Q: What surface does this nanobody cover on its target, a DUF6984 domain-containing protein from Mesorhizobium?

Target: MAIVLPLETEVLNELRLELLKFLSDHSGLSVPAAVSFTKMDDGDMGSFEAVAVGHSLTTKARLISDFAYTDVDGMGVLVSAFSDGHVISAVDFWRYDFGPILSFPEAKDLEAR

Starting nanobody: QVQLQESGGGLVQPGGSLRLSCAASGFTFRLAPLSWVRQAPGEGREWVSSISPGDDDAWYADSVKGRFTIARDNVKNTLYLLMDSLKSDDTAVYYCAKSSLGVDGKRKIYWGQGTQVTVSS

The predicted pose of the binder on its target:
């Protein structure tokens, strides 16, 4: 069951890290030892950047995987990982009705697409 | 450059049907989730329906569920909205929409010009 929002930033960043680990493992990629998370300006859909300390966000990242989960109100949410081939640098959320997500997924809530 | 062009709107009587089309270019169509959104006069934009990439899973607003069908043609790069049992409340400009992560790491939503649907009693 996805975890209902809102959450304190510290708690949300722990969930982002767990999601990043899951997505990275699925794609055979490692997670950088020190990662900073940045919320994207997406209308609270949940998208975030994952930037290794000392690195810059790259626009060369490309879509490597899609997952989906069902939000607490039954709406579908697409979760997409973007990578430069070495690490995942962005995780995109798109709730299909363009609304803010109401819950944040754990690995068990995700279905591969 | 992402481009979306809606067509197929028109004037129809209550209970009638229309098929809207959205011609798309500038992105890999079959990999993109896509949506229909509408805006009635004096109202904000209201989500209508979305379709997943590749799997044809579809979601509908409660107000249209059972009457509207979203479909895609990955050969023609065209999104469709099949509207049946139209009501006066369906009168709106209908837009197709694509959401994507922008080059600056910010989400962008691309819209077409819209097509007018008018259901007159």
């Amino acid at each position: 069951m996805a975890i209902v929002l809102p959450l304190e930033t510290e708690v949300l960043n722990e969930l982002r890290l767990e999601l990043l680990k899951f997505l990275s493992d699925h794609s055979g990629l490692s997670v950088p030892a020190a990662v900073s998370f940045t919320k994207m300006d997406d209308g609270d859909m949940g998208s975030f950047e994952a930037v290794a300390v000392g690195h810059s966000l790259t626009t060369k990242a490309r879509l490597i995987s899609d997952f989906a989960y069902t939000d607490v109100d039954g709406m579908g949410v697409l979760v997409s990982a973007f990578s430069d081939g070495h690490v995942i640098s962005a995780v995109d959320f798109w709730r299909y009705d363009f609304g803010p997500i109401l819950s944040f997924p754990e690995a068990k809530d995700l279905e591969a697409r | 450059q992402v481009q979306l062009q809606e067509s197929g709107g028109g004037l129809v009587q209550p209970g009638g049907s229309l098929r809207l089309s959205c011609a798309a270019s500038g992105f890999t169509f079959r990999l993109a989730p896509l949506s229909w959104v509408r805006q009635a006069p004096g109202e904000g934009r209201e989500w209508v329906s979305s379709i997943s990439p590749g799997d044809d899973d579809a979601w509908y607003a409660d107000s249209v569920k059972g009457r509207f069908t979203i479909a895609r043609d990955n050969v023609k790069n065209t999104l469709y909205l099949l509207m049946d049992s139209l009501k006066s409340d369906d009168t709106a400009v209908y837009y197709c929409a694509k959401s994507s992560l922008g080059v600056d790491g910010k989400r962008k939503i691309y819209w077409g010009q819209g097509t007018q649907v008018t259901v007159s009693s």

A: It covers a largely hydrophobic patch of strands and loops around target Trp94, Tyr96 and Phe98, flanked by the charged Asp92 and Arg113. Numbering is sequential along each chain, not an antibody scheme. All structures and binding changes here are computational predictions, not observations.

Q: What does Leu34 to Thr in CDR1 do?

A: It is predicted to be deleterious. Leu34 only grazes target Trp94, yet the mutant has no reliable pose. The leucine may support the nanobody's own fold.

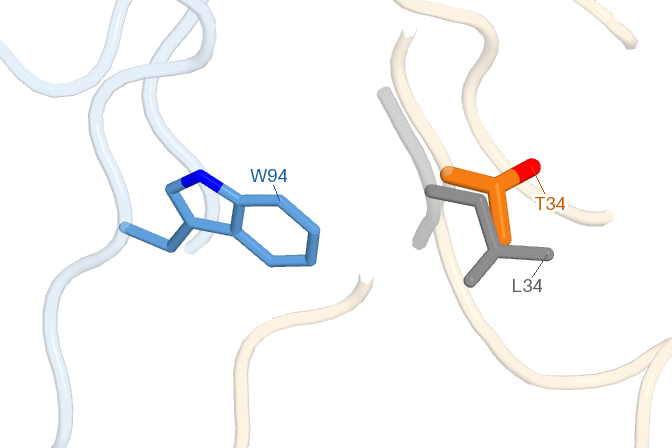
Leu34 to Thr near target Trp94, with the old side chain gray, the new orange and the target blue. Throughout, dashed lines are the polar contacts of just the one model drawn; only those that persist from model to model count as bonds in the text.

Q: And Ser35 to Arg in CDR1, with Gly105 to Met in CDR3?

A: The calculation disfavors the pair. Ser35 rests against target Phe98, while Gly105 brushes target Met40. The mutant cannot be placed confidently, so its contacts are unknown.

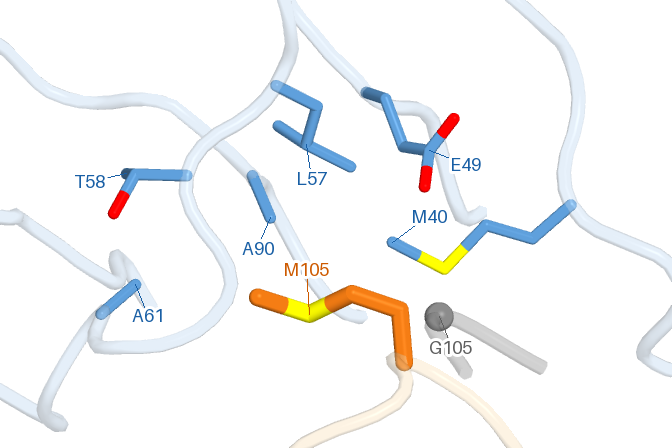
Gly105 to Met, with target Met40, Glu49 and Ala61.

Q: What about Gly105 to Met alone?

A: It is predicted to be beneficial and becomes the current lead. Methionine reaches target Ala61 and Phe82, adding hydrophobic packing that glycine cannot supply. This points to Arg35 as the previous mutant's liability.

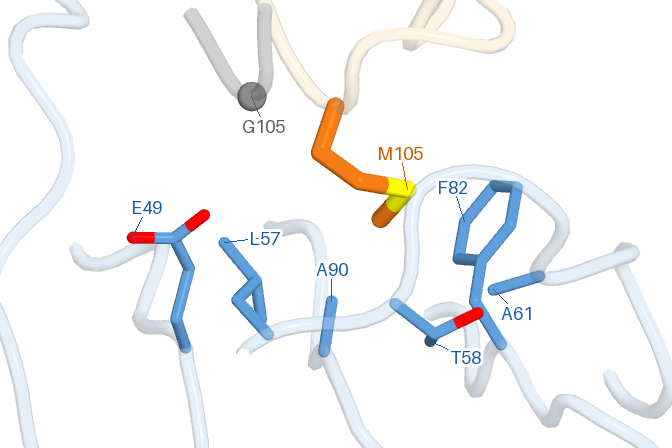
Gly105 to Met, with target Ala61, Phe82 and Ala90.

Q: How does Ser52 to Tyr in CDR2 fare?

A: The predicted effect is strongly negative. Ser52 hydrogen-bonds to target Arg113, and the mutant finds no dependable pose. The ring is probably too bulky here.

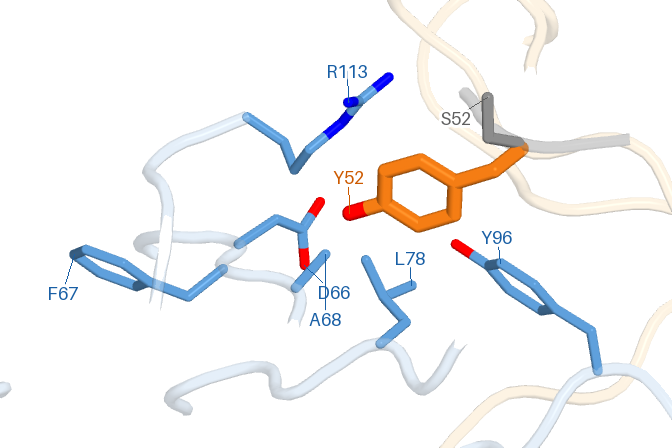
Ser52 to Tyr, overlaid on the earlier pose near target Leu78, Tyr96 and Arg113.

Q: Take Ser50 to Val in CDR2, with Met105 to Asn and Arg107 to Glu in CDR3.

A: These are strongly disfavored, and the pose is uncertain. In the current lead, Ser50 hydrogen-bonds to the backbone of target Tyr96, Met105 lies against target Ala61 and Phe82, and Arg107 forms salt bridges with target Asp42 and Asp92. Losing a hydroxyl, shedding hydrophobic surface and putting an acid among acids could each contribute.

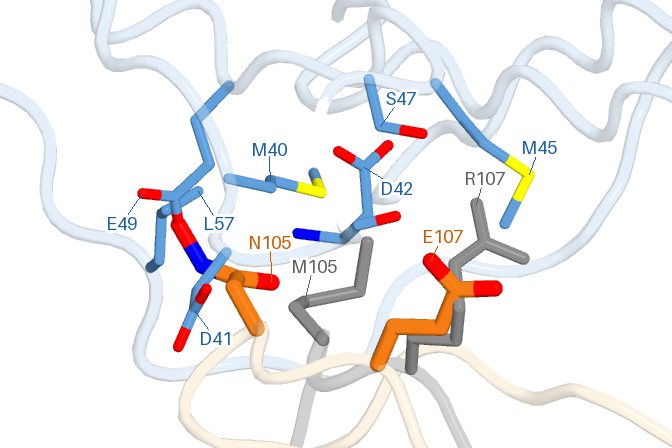
Arg107 to Glu and Met105 to Asn, with target Asp42, Ser47 and Glu49.

Q: What happens with Ser35 to Lys, plus Val103 to Gln in CDR3?

A: The mutant is predicted to be highly deleterious and has no trustworthy pose. Val103 only skims target Thr59 and Lys60. A long, charged residue at 35 may fit poorly beside target Phe98, though neither mutation is isolated.

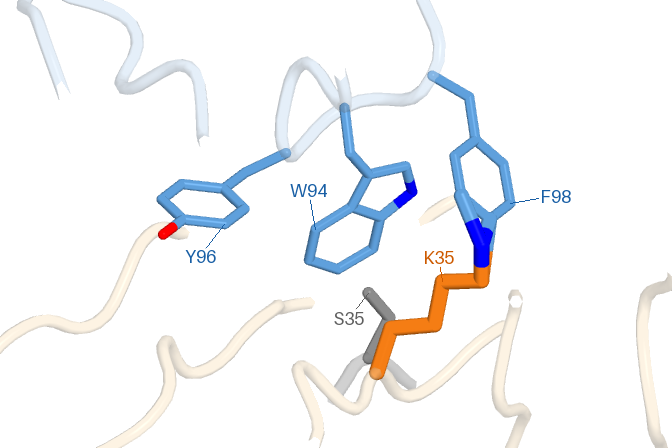
Ser35 to Lys, with target Trp94, Tyr96 and Phe98.

Q: And Leu101 to Tyr with Ile109 to Val, both in CDR3?

A: The predicted effect is negative. Tyr101 gains a hydrogen bond to target Asp92 but loses leucine's contact with target Met40. The shorter Val109 scarcely reaches target Phe98, and binder Ser35 stops packing there. The lost packing may outweigh the new bond.

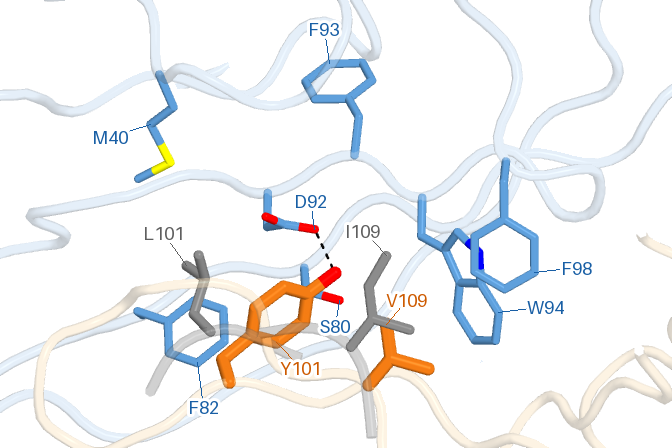
Leu101 to Tyr and Ile109 to Val, with target Met40, Asp92 and Phe98.

Q: What does Val103 to Ile do?

A: It is predicted to be neutral, so the current lead keeps valine. Both side chains only graze target Thr59, and the extra carbon apparently adds little.

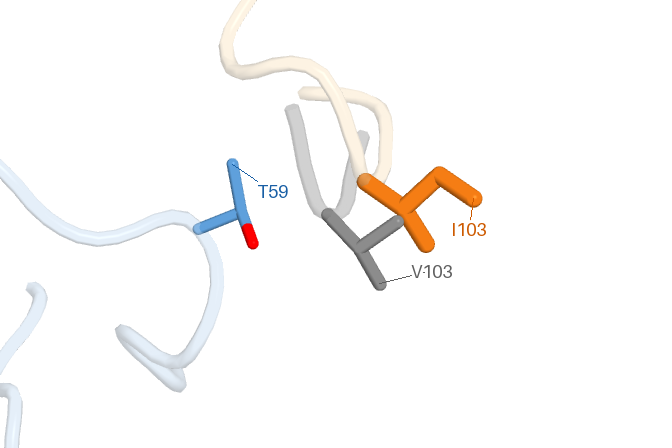
Val103 to Ile, with target Thr59.

Q: How about Met105 to Arg with Arg107 to Ser?

A: The calculation favors this mutant, making it the current lead. Arg105 merely brushes target Asp41, giving up methionine's packing, and Ser107 keeps none of arginine's salt bridges. Binder Trp47 gains packing with target Tyr96 but loses it with Phe98, while binder Trp59 and Leu101 also shed contacts. These changes do not explain the gain.

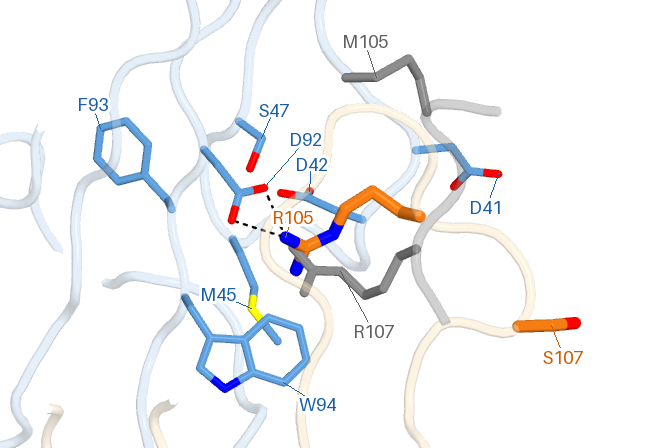
Met105 to Arg and Arg107 to Ser, overlaid near target Asp41, Asp42 and Asp92.

Q: What of Asp56 to Ser in CDR2, with Asp104 to Pro and Ser107 to Arg in CDR3?

A: The predicted effect is positive, and all three carry forward. Ser56 hydrogen-bonds to target Arg113, which Asp56 hardly reaches. Pro104 grazes target Glu49, whereas Asp104 has no stable contact. The restored Arg107 meets target Asp42 and pairs backbones with target Asp41, and binder Trp47 regains target Phe98. A less negative binder may suit this acidic region, but no single mutation can be credited.

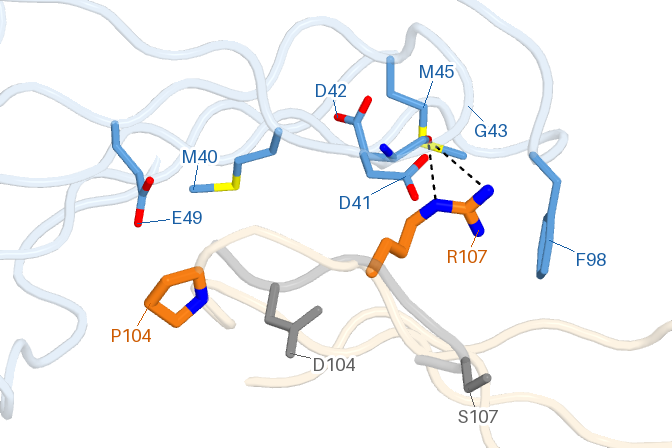
Ser107 to Arg and Asp104 to Pro, overlaid near target Asp41, Asp42 and Glu49.

Q: And Ser35 to Arg, with Gly102 to Ser in CDR3?

A: This pair is heavily disfavored and cannot be positioned reliably. Gly102 has only slight contact with target Asp92. Crowding by Arg35 near target Phe98 would fit the earlier mutants at that position.

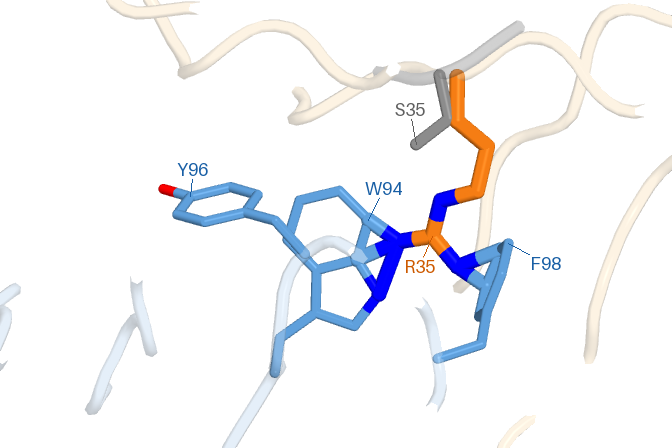
Ser35 to Arg, with target Trp94, Tyr96 and Phe98.

Q: What about Gly102 to Ser with Val103 to Phe?

A: The pair is predicted to be beneficial and joins the current lead. Val103 has no lasting contact, but Phe103 settles against target Thr58, Thr59, Ala61, Phe82 and Ala90, a largely nonpolar patch suited to a ring. Ser102 has no steady partner. Binder Pro104 and Arg105 now meet target Leu57, and Arg105 trades its packing and salt bridge with target Glu49 for a backbone hydrogen bond.

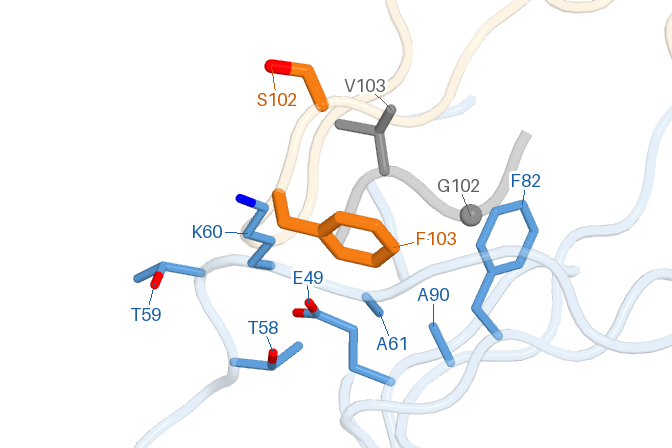
Val103 to Phe and Gly102 to Ser, overlaid near target Thr59, Ala61 and Phe82.

Q: How does Ser52 to Tyr fare alongside Ile109 to Val?

A: The predicted effect is sharply negative. Tyr52 presses against target Tyr96 and Arg113, but the hydrogen bonds from binder positions 52 and 53 to Arg113 disappear. Binder Pro33 loses target Tyr96, and binder Pro104 loses target Leu57. Val109 still contacts target Phe98, so tyrosine, already disfavored alone, is the likelier cause.

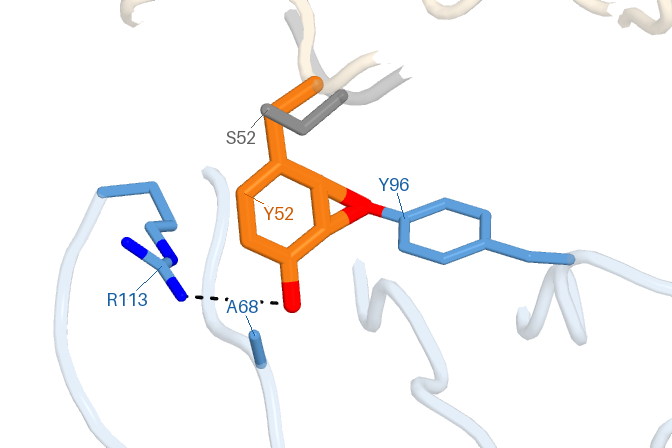
Ser52 to Tyr, with target Ala68, Tyr96 and Arg113.

Q: What does Phe103 to Val do?

A: It is predicted to be deleterious. Valine only skims target Thr58. Binder Arg105 regains its salt bridge to target Glu49 but leaves Leu57, and binder Arg107 loses its bridge to target Asp42. Since Ser102 stays, this isolates the ring's contribution.

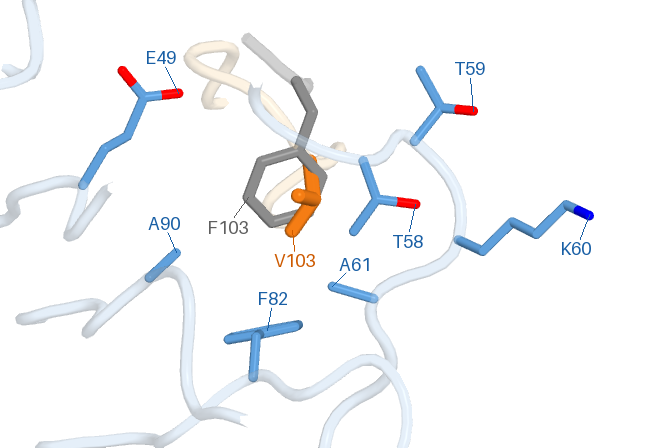
Phe103 to Val, with target Thr58, Ala61, Phe82 and Ala90.

Q: Take Ser52 to Tyr, with Ser99 to Asp and Lys106 to Phe in CDR3.

A: The calculation strongly disfavors them and yields no reliable pose. Ser99 lies against target Trp94, while Lys106 hardly meets target Asp41. Tyr52 could suffice as a cause, though burying an acid at 99 may also cost.

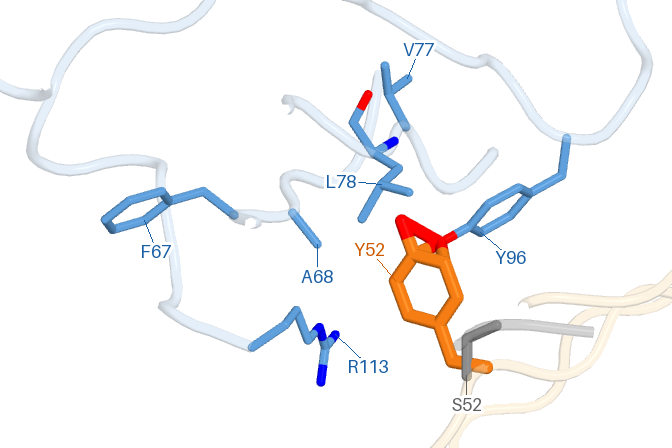
Ser52 to Tyr, with target Leu78, Tyr96 and Arg113.

Q: And Pro33 to Phe in CDR1, with Ser50 to Arg?

A: This mutant is predicted to be highly deleterious, with its placement unresolved. Pro33 nestles against target Leu78, Trp94 and Tyr96, and binder Ser50 hydrogen-bonds to that tyrosine's backbone. Larger residues probably lack room.

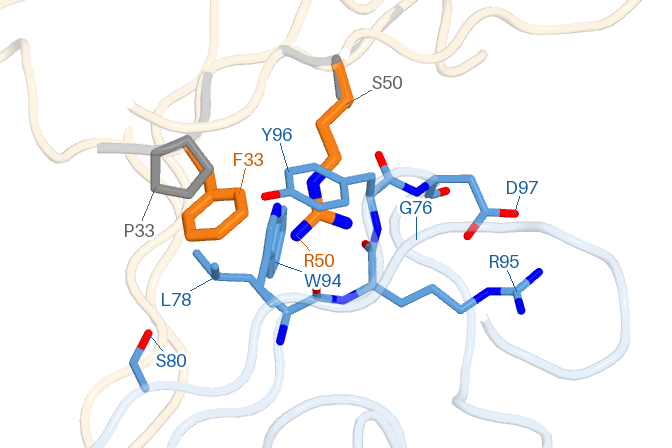
Ser50 to Arg and Pro33 to Phe, overlaid on the earlier pose near target Leu78, Trp94 and Tyr96.

Q: Which design comes out best?

A: The current lead, which the calculation strongly favors over the start and places with confidence. It carries Asp56 to Ser, Gly102 to Ser, Val103 to Phe, Asp104 to Pro and Gly105 to Arg.

Its sequence: QVQLQESGGGLVQPGGSLRLSCAASGFTFRLAPLSWVRQAPGEGREWVSSISPGDSDAWYADSVKGRFTIARDNVKNTLYLLMDSLKSDDTAVYYCAKSSLSFPRKRKIYWGQGTQVTVSS

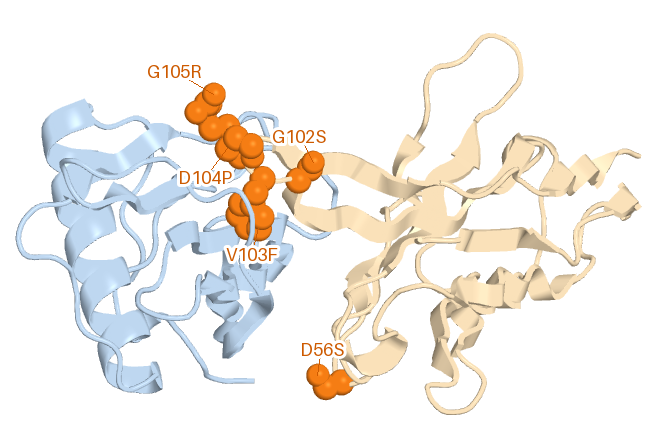
The final complex, with the target pale blue, the binder pale orange and changed side chains as orange spheres.

Q: What does this target want from a binder?

A: The predictions favor hydrophobic cover for target Trp94, Tyr96 and Phe98, supplied by binder Pro33, Val37, Trp47, Trp59 and Ile109. They favor keeping small serines at binder positions 35, 50 and 52, with Ser52, Ser56 and Asp57 as polar partners for target Arg113. In CDR3, they favor phenylalanine at 103, joining Leu101 against target Phe82. Binder Arg107 pairs with target Asp42 and Asp92, although one favored mutant lacks it.

The clearest things to avoid are tyrosine at 52, long positive side chains at 35 and shrinking Phe103 to valine. Bulk at 33 or 50 and acids at 99 or 107 also look unfavorable, but that evidence comes only from combined mutations.